Side-chain requirements of a minibinder for a MarR-type helix-turn-helix protein

The site on this HTH marR-type domain-containing protein from Cellvibrionales is largely helical and mixes aliphatic and aromatic side chains with amides, hydroxyls and charges. A binder has to cover the nonpolar surface without burying polar groups that lack a partner. Substitutions in a 74-residue minibinder were tested in successive rounds, each against the current lead. All structures were modelled, and all effects on binding were predicted from those models, not measured.

Target sequence: MNKPVAEESGSAQSLMGIPTAVDLLPYLMNRLTSKINRMWLLELRPHGLTIPRWQVLSILKVMDGCRIGELAEMAGSEQAVLSRVVDQMQRDGLIERRPAAEDSRATEVWITPSGDSLYQQLLPQAARHVDRLVRAFDDGEASQMAQSLEKMLDDIAGQ

Starting binder sequence: MRAMLRKFLRALRRGELTREQAIAFFFIFIFRFSRSEDHDDRRRDGDDEDRRRREREILALLAALLAFLKSLRR

Predicted starting complex, target first:
Amino acid sequence: MNKPVAEESGSAQSLMGIPTAVDLLPYLMNRLTSKINRMWLLELRPHGLTIPRWQVLSILKVMDGCRIGELAEMAGSEQAVLSRVVDQMQRDGLIERRPAAEDSRATEVWITPSGDSLYQQLLPQAARHVDRLVRAFDDGEASQMAQSLEKMLDDIAGQ
Amino acid sequence: MRAMLRKFLRALRRGELTREQAIAFFFIFIFRFSRSEDHDDRRRDGDDEDRRRREREILALLAALLAFLKSLRR
């Protein structure tokens, strides 16, 4: 018996105790992200990268010059763990520390030209992995989903 | 996490998010969510903070999907 998606975008289906695609979303997302991240790790290994190192590079590409505490918060990692990753990446020449312009006693973490070059080298592969998540959607479906997601995220970000 | 979501959404609405930035945000958010679903030993009863954290991590994944859907391969 197929109940969930009548013809309207209601979530009345969960009121009847019947699971819908929305009710299964955390499980499906967990399974999907696990597979994508495992495949991505296989592409990182030949370049001497790990998931945490790629995450740090990604953070610095959108927020260069942040402190280790800010990196840890954005990565969802303990600061001591992330500090060890940063030390390793600095020894490998992928990042460097600089004094902050507004307070020379504060230290910022910056991507180096070598780190940026490695990131750019892998960017096409990274884009293809992201494409795998949404290639089943047509343009109308993608646009509608994006609008719905934006409303949900806006509400949460406002709390 | 909430602060990062606000910055992401603000940049997205202002049309200032490049495709490269969207890819970067995707990986920032998705690794927070799935650092391994085999974290089966993290089942704690009655801890509302753990439940709220999982909800925020699911929303971070949805934000990553939003970034990708909006990037349009520019």

In the starting model, binder helix 2 lay against target residues including W40, W54 and Q55, while helix 3 reached target M29, L149 and L153. Below, residues belong to the binder unless assigned to the target.

Round 1. F31Q ranked about level with the starting design. In helix 2, F31 had packed against target N37, W40, I51, W54 and Q55. Glutamine kept target I51 and Q55 and hydrogen-bonded to target N37, while the binder shifted. The polar gain may have offset the lost aromatic packing. The substitution was not retained.

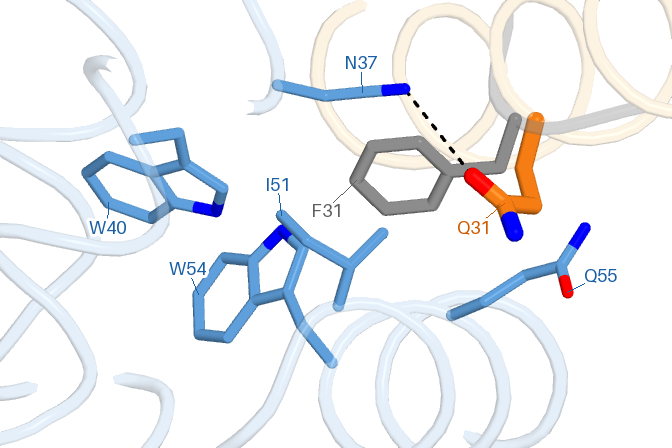
F31Q, with the old side chain in gray, the new one in orange and target N37, W40, I51, W54 and Q55 in blue. Each close-up shows one of several predicted models, with close polar atoms joined by dashes; only those that persist from model to model count as bonds in the text.

Round 2. I28N came out behind in the prediction. I28, in helix 2, had packed on target S58 and I59 and made a backbone hydrogen bond to target Q55. Asparagine hydrogen-bonded to target Q55 and the target M74 backbone, but lost target S58. These bonds probably did not repay the cost of burying an amide in place of a branched hydrocarbon, and I28 stayed.

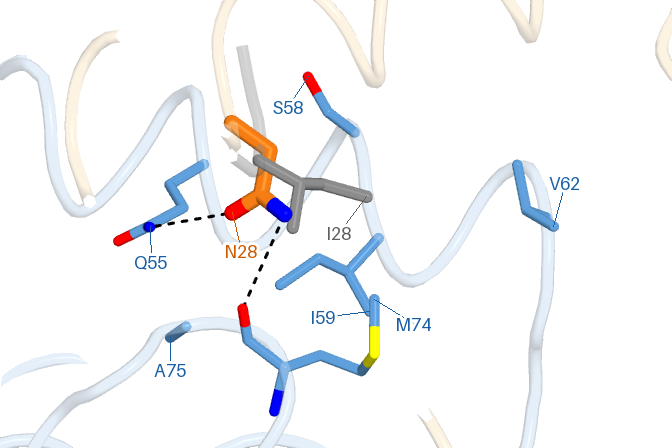
I28N beside target Q55, S58, I59 and M74.

Round 3. F27Y/I30A/L59A/L61Y outperformed the starting design in silico and became the current lead. In helix 2, Y27 preserved the packing on target W40, W54, A126 and V130 and added a hydrogen bond to the target A126 backbone, while A30 only grazed target T33. In helix 3, A59 kept target I156 but lost target L153. Y61 retained target M29 and also packed on and hydrogen-bonded to target T33. Tyrosine can combine burial with polar bonding, but this round could not apportion the credit.

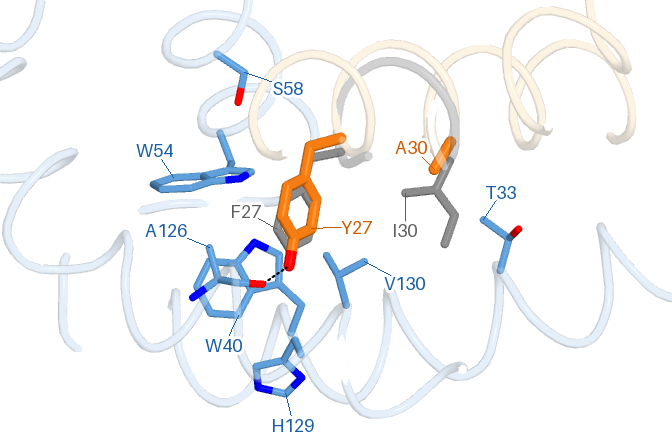
F27Y and I30A with target T33, W40, W54, A126 and V130.

Round 4. R35M/E37V/L66W/F68E ranked far worse, yielded no reliable complex and was discarded. In the current lead, R35 and E37 of helix 2 touched target S77 and N30, respectively. In helix 3, L66 lay against target A146, L149, E150 and L153, and F68 against target V130 and D131. Tryptophan may have been too large, or glutamate repelled by target D131, but neither was tested alone.

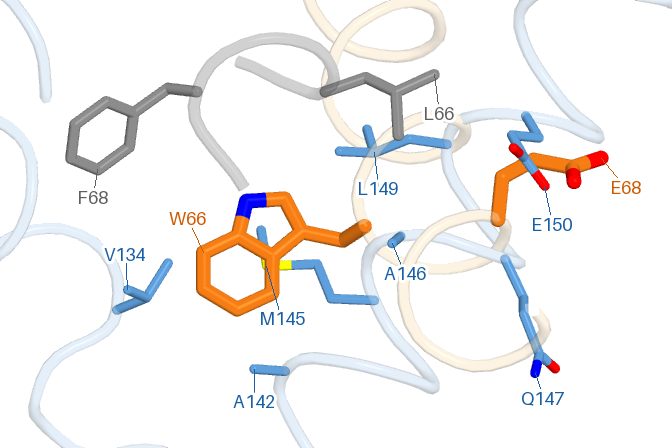
L66W and F68E laid onto the earlier pose, near target V134, M145, A146, L149 and E150.

Round 5. A24Y/F26L/S34F/D40W, all in helix 2, underperformed severely in silico, and the binder could not be placed with confidence. A24 had sat against target S58 and F26 against target V130 and L133. S34 had only brushed the target, and D40 had no consistent partner. Crowding by the new aromatic rings or reduced packing at position 26 could explain the result. None was kept.

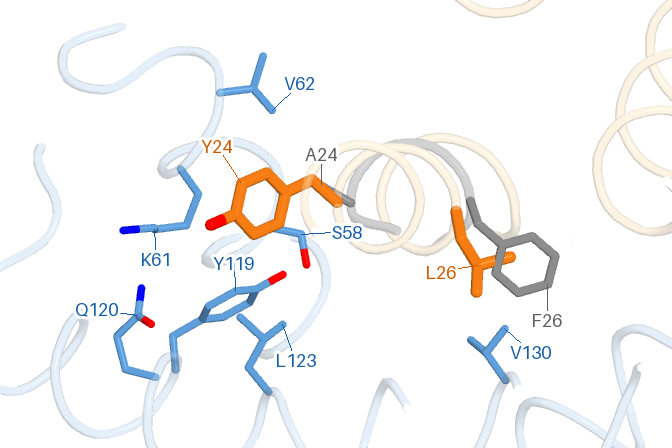
A24Y and F26L among target S58, K61, V62, L123 and V130.

Round 6. M1R/Y27L/I28Y/F68I came out far behind and was dropped. At the N-terminus, R1 lost the backbone hydrogen bond to target E73. L27 gave up target W54 and the bond to target A126, and I68 kept target V130 but not target D131. Y28 reached the target M74 backbone but lost target S58, which A24 also left. Removing the rings at positions 27 and 68 plausibly loosened the packing, although the effects were not separable.

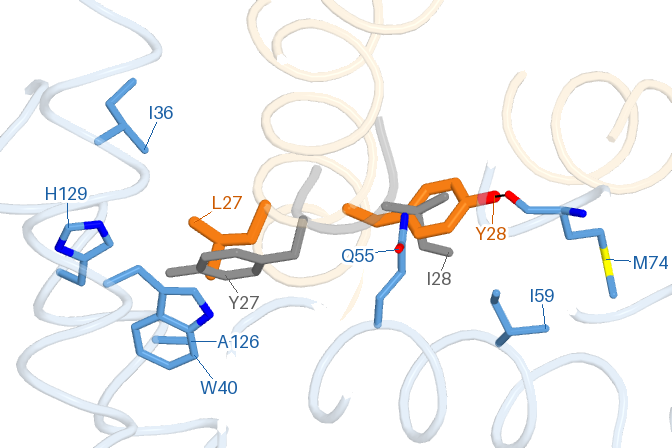
Y27L and I28Y with target W40, Q55, I59, M74 and A126.

Round 7. M4L/I23V/A24L/F26W was expected to hurt binding greatly and was not adopted. In helix 1, L4 added target V62 and M63 to the existing contact with target M74. In helix 2, V23 added target A126, L24 moved from target S58 to V62, and W26 added target I36. However, the binder shifted and lost contacts with target N30, E73 and G76. The larger side chains at positions 24 and 26 may have gained neighbors by displacing the helix.

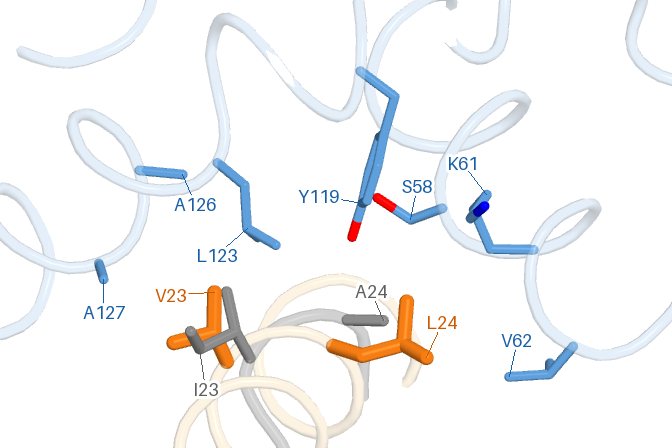
I23V and A24L near target S58, V62, L123, A126 and A127.

Round 8. S34E left the ranking essentially unchanged. The serine in helix 2 had lightly touched target N30, T33 and N37, whereas the longer glutamate hydrogen-bonded to target N37. The binder also moved, bringing Q21 onto target V62 and taking R54 and I58 off target P26. The new bond brought no net predicted benefit, and S34 remained.

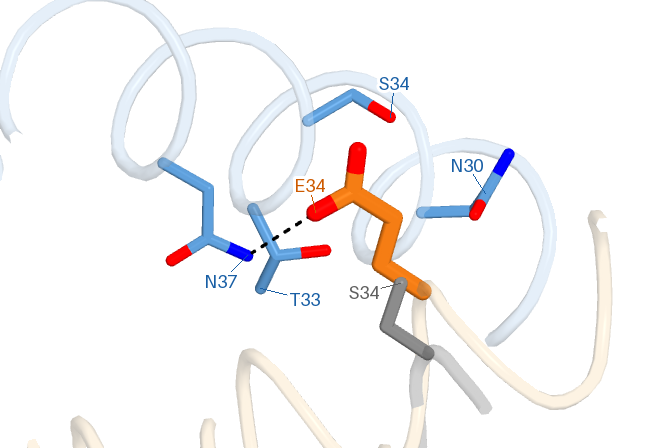
S34E beside target N30, T33 and N37.

Round 9. Y27R ranked far worse than the current lead, and no dependable binding pose emerged. The tyrosine ring had been enclosed by target W40, W54, A126 and V130. Although arginine can stack on tryptophan, its charge was probably too costly to bury in this mostly nonpolar pocket. Y27 was retained.

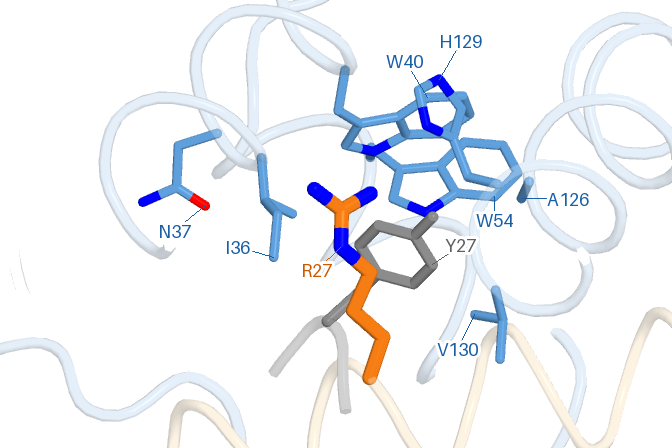
Y27R with target W40, W54, A126, H129 and V130.

Round 10. Y61A underperformed by a wide margin in silico and was rejected. Alanine made no lasting target contact, forfeiting the packing on target M29 and T33 and the hydrogen bond to the latter. The binder shifted, and F33 lost target P26 and M29. Position 61 thus appeared to need a side chain long enough to reach the target, though the roles of ring and hydroxyl were not distinguished.

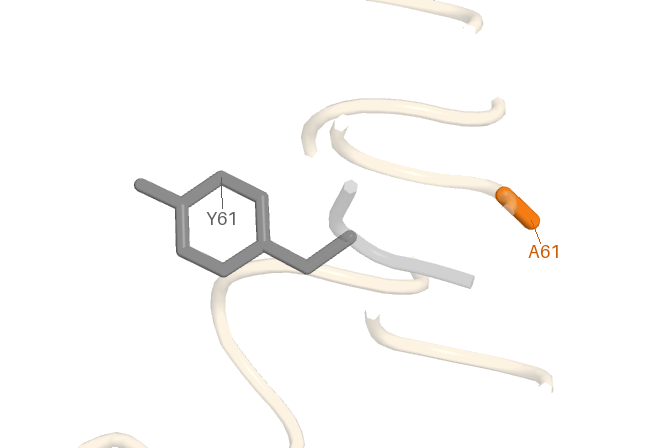
Y61A, with the old binder laid onto the new pose and no target residue close enough to be drawn.

Round 11. A64L came out neither ahead nor behind. A64, in helix 3, had no regular partner, and leucine reached target A146, L149 and E150. As the binder moved, however, I58 left target P26 and M29. Packing seemed to have been redistributed along the helix with no overall gain, and the current lead stood.

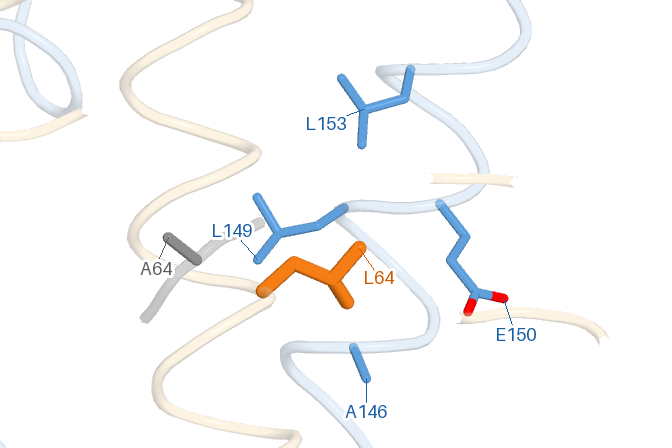
A64L near target A146, L149, E150 and L153, with the old binder laid onto the new pose.

Round 12. M1A/I28F/R35Y/L62F ranked far worse, gave no credible complex and was set aside. M1 had made a backbone hydrogen bond to target E73, I28 had packed on target S58 and I59, and R35 on target S77. L62, in helix 3, had fitted against target M29, L149 and M152. Rigid rings may have overfilled the spaces at positions 28 and 62, but no single cause could be assigned.

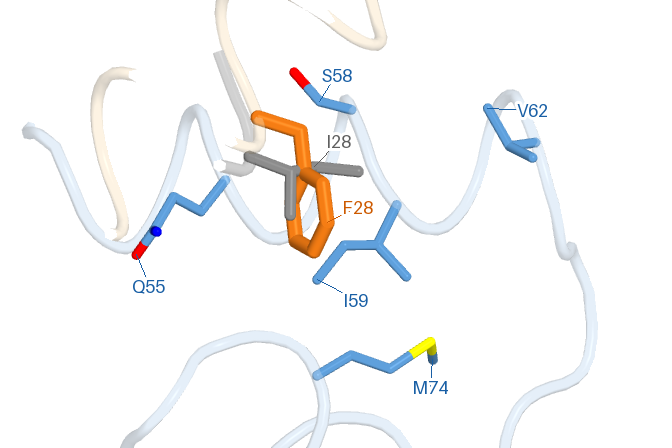
I28F among target Q55, S58, I59, V62 and M74.

Round 13. R42N was expected neither to help nor to hurt, and was not carried forward. Neither side chain at this helix 2 position engaged the target consistently. The binder nevertheless shifted, with Q21 gaining target V62 and R54 and I58 losing target P26, as in rounds 8 and 11. Such recurring changes may reflect play in the modelled pose more than any particular substitution.

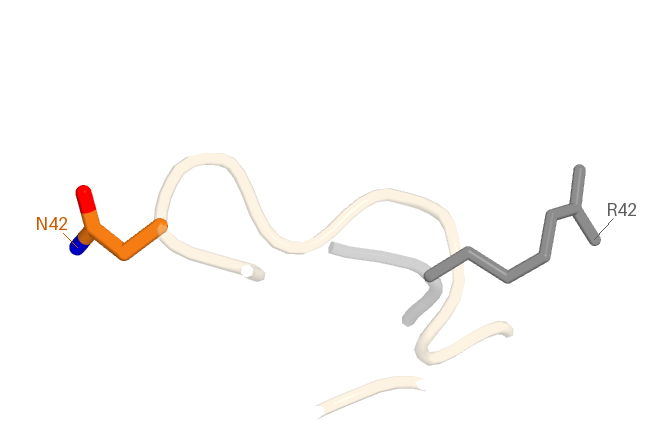
R42N, with the old binder laid onto the new pose and no target residue within drawing range.

Round 14. F31Q, now combined with the round 3 substitutions, came out ahead in the prediction and became the current lead. Here F31 had packed on target I51, P52 and Q55, without its original contacts to target N37, W40 and W54. Glutamine again hydrogen-bonded to target N37 while keeping target I51 and Q55. Because the ring had already left the tryptophans, replacing it probably cost less than in round 1.

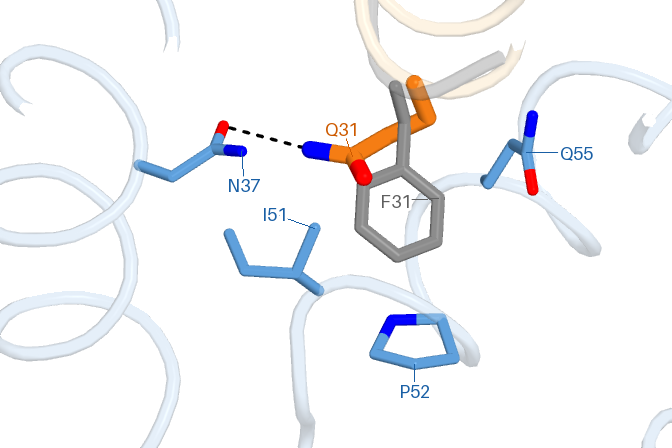
F31Q with target N37, I51, P52 and Q55.

Round 15. F25L/Q31Y/D41R/I58L ranked on a par with the current lead, which was kept. L25 only skimmed target V62, on which F25 had packed. Y31 exchanged the hydrogen bond to target N37 for packing on target P52, and position 41 stayed clear of the target. In helix 3, L58 added target L25 to target P26 and M29. Gains and losses may have cancelled.

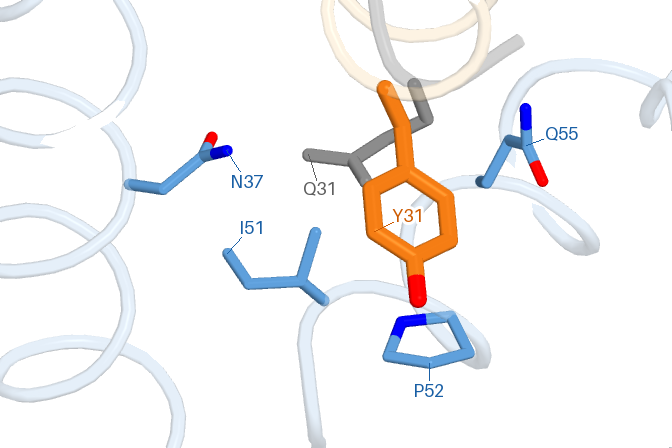
Q31Y beside target N37, I51, P52 and Q55.

Round 16. R32G was expected to hurt binding and was not retained. From helix 2, R32 had hydrogen-bonded to the backbone of target E73 and M74 and packed along target M74, A75 and G76. Glycine left only glancing contacts. Arginine likely suited this helix end because its guanidinium can satisfy exposed carbonyls, and glycine may also have destabilized the binder's own helix.

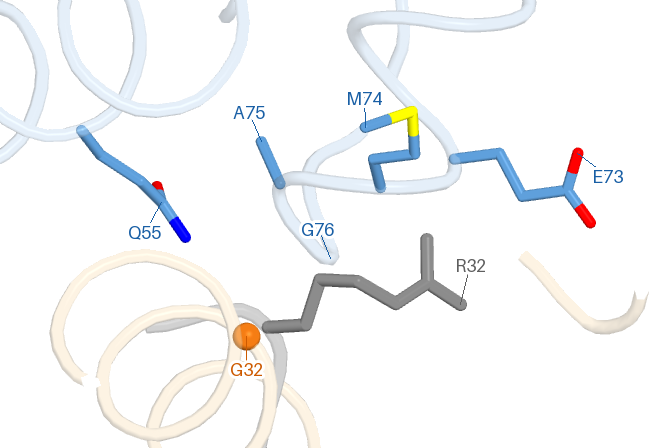
R32G with target E73, M74, A75 and G76.

Round 17. Y27F performed about equally in silico, so Y27 stayed. Phenylalanine kept the packing on target W40, W54, A126 and V130 and lost only the hydrogen bond to the target A126 backbone. The ring therefore seemed to matter more than the hydroxyl, suggesting that the round 3 gain owed more to the other substitutions.

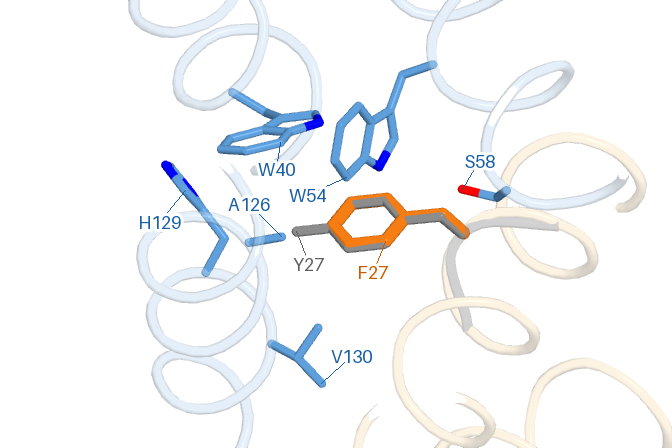
Y27F among target W40, W54, A126 and V130.

Round 18. A24Y/I28R/A59I/Y61I fell far behind in the prediction, produced no trustworthy pose and was discarded. A24 had lain in light contact with target S58, V62 and Y119, and A59 against target I156. The variant also put a charge where I28 had packed on target I59 and removed the Y61 hydroxyl that bonded to target T33. Crowding, charge burial and lost contacts could each have contributed.

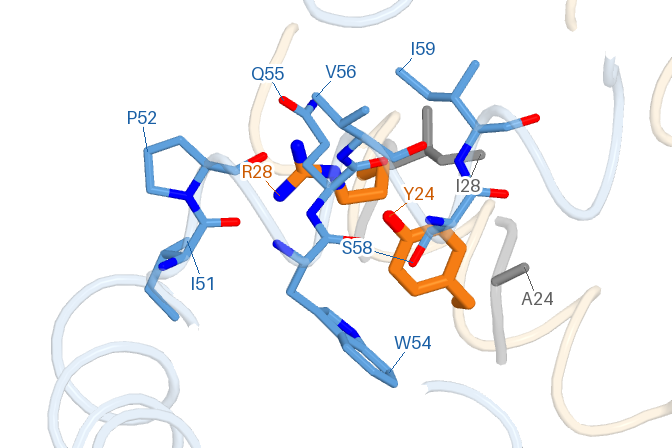
I28R and A24Y laid onto the earlier pose, near target W54, Q55, S58 and I59.

The best design overall came from round 14 and carried F27Y/I30A/F31Q/L59A/L61Y. It ranked better than the starting design, and its interface was predicted with confidence.

Final binder sequence: MRAMLRKFLRALRRGELTREQAIAFFYIFAQRFSRSEDHDDRRRDGDDEDRRRREREIAAYLAALLAFLKSLRR

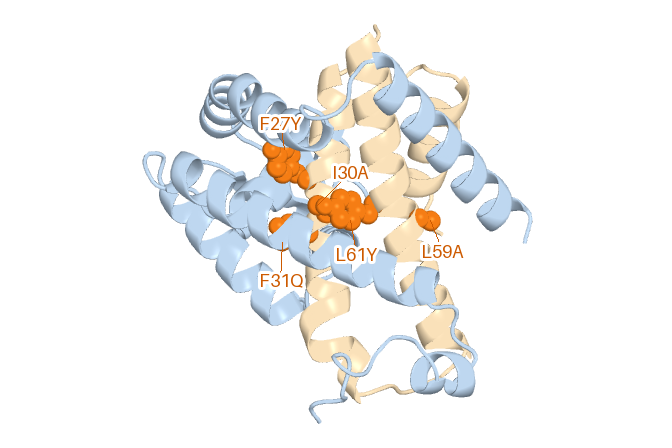
The final complex, with the target in pale blue, the binder in pale orange and side chains that differ from the start as orange spheres.

For this target, the predictions favored an aromatic ring at binder position 27, either tyrosine or phenylalanine, in the pocket formed by target W40, W54, A126 and V130. They also favored a long side chain such as tyrosine at 61 against target M29 and T33, isoleucine at 28 against target S58 and I59, and arginine at 32 against the target E73 and M74 backbone. Glutamine at 31, bonded to target N37, helped only alongside the round 3 substitutions. F26, L62, L66 and F68 supplied further nonpolar packing, but were never varied alone.

The predictions argued against a charge at 27, an amide at 28 and truncation at 32 or 61. Every variant with a larger residue at 24 or an aromatic ring at 28 also fared poorly, though always in combination with other changes. Extra contacts at 34 or 64 offered no predicted advantage, and both came with a shift that gave up packing elsewhere.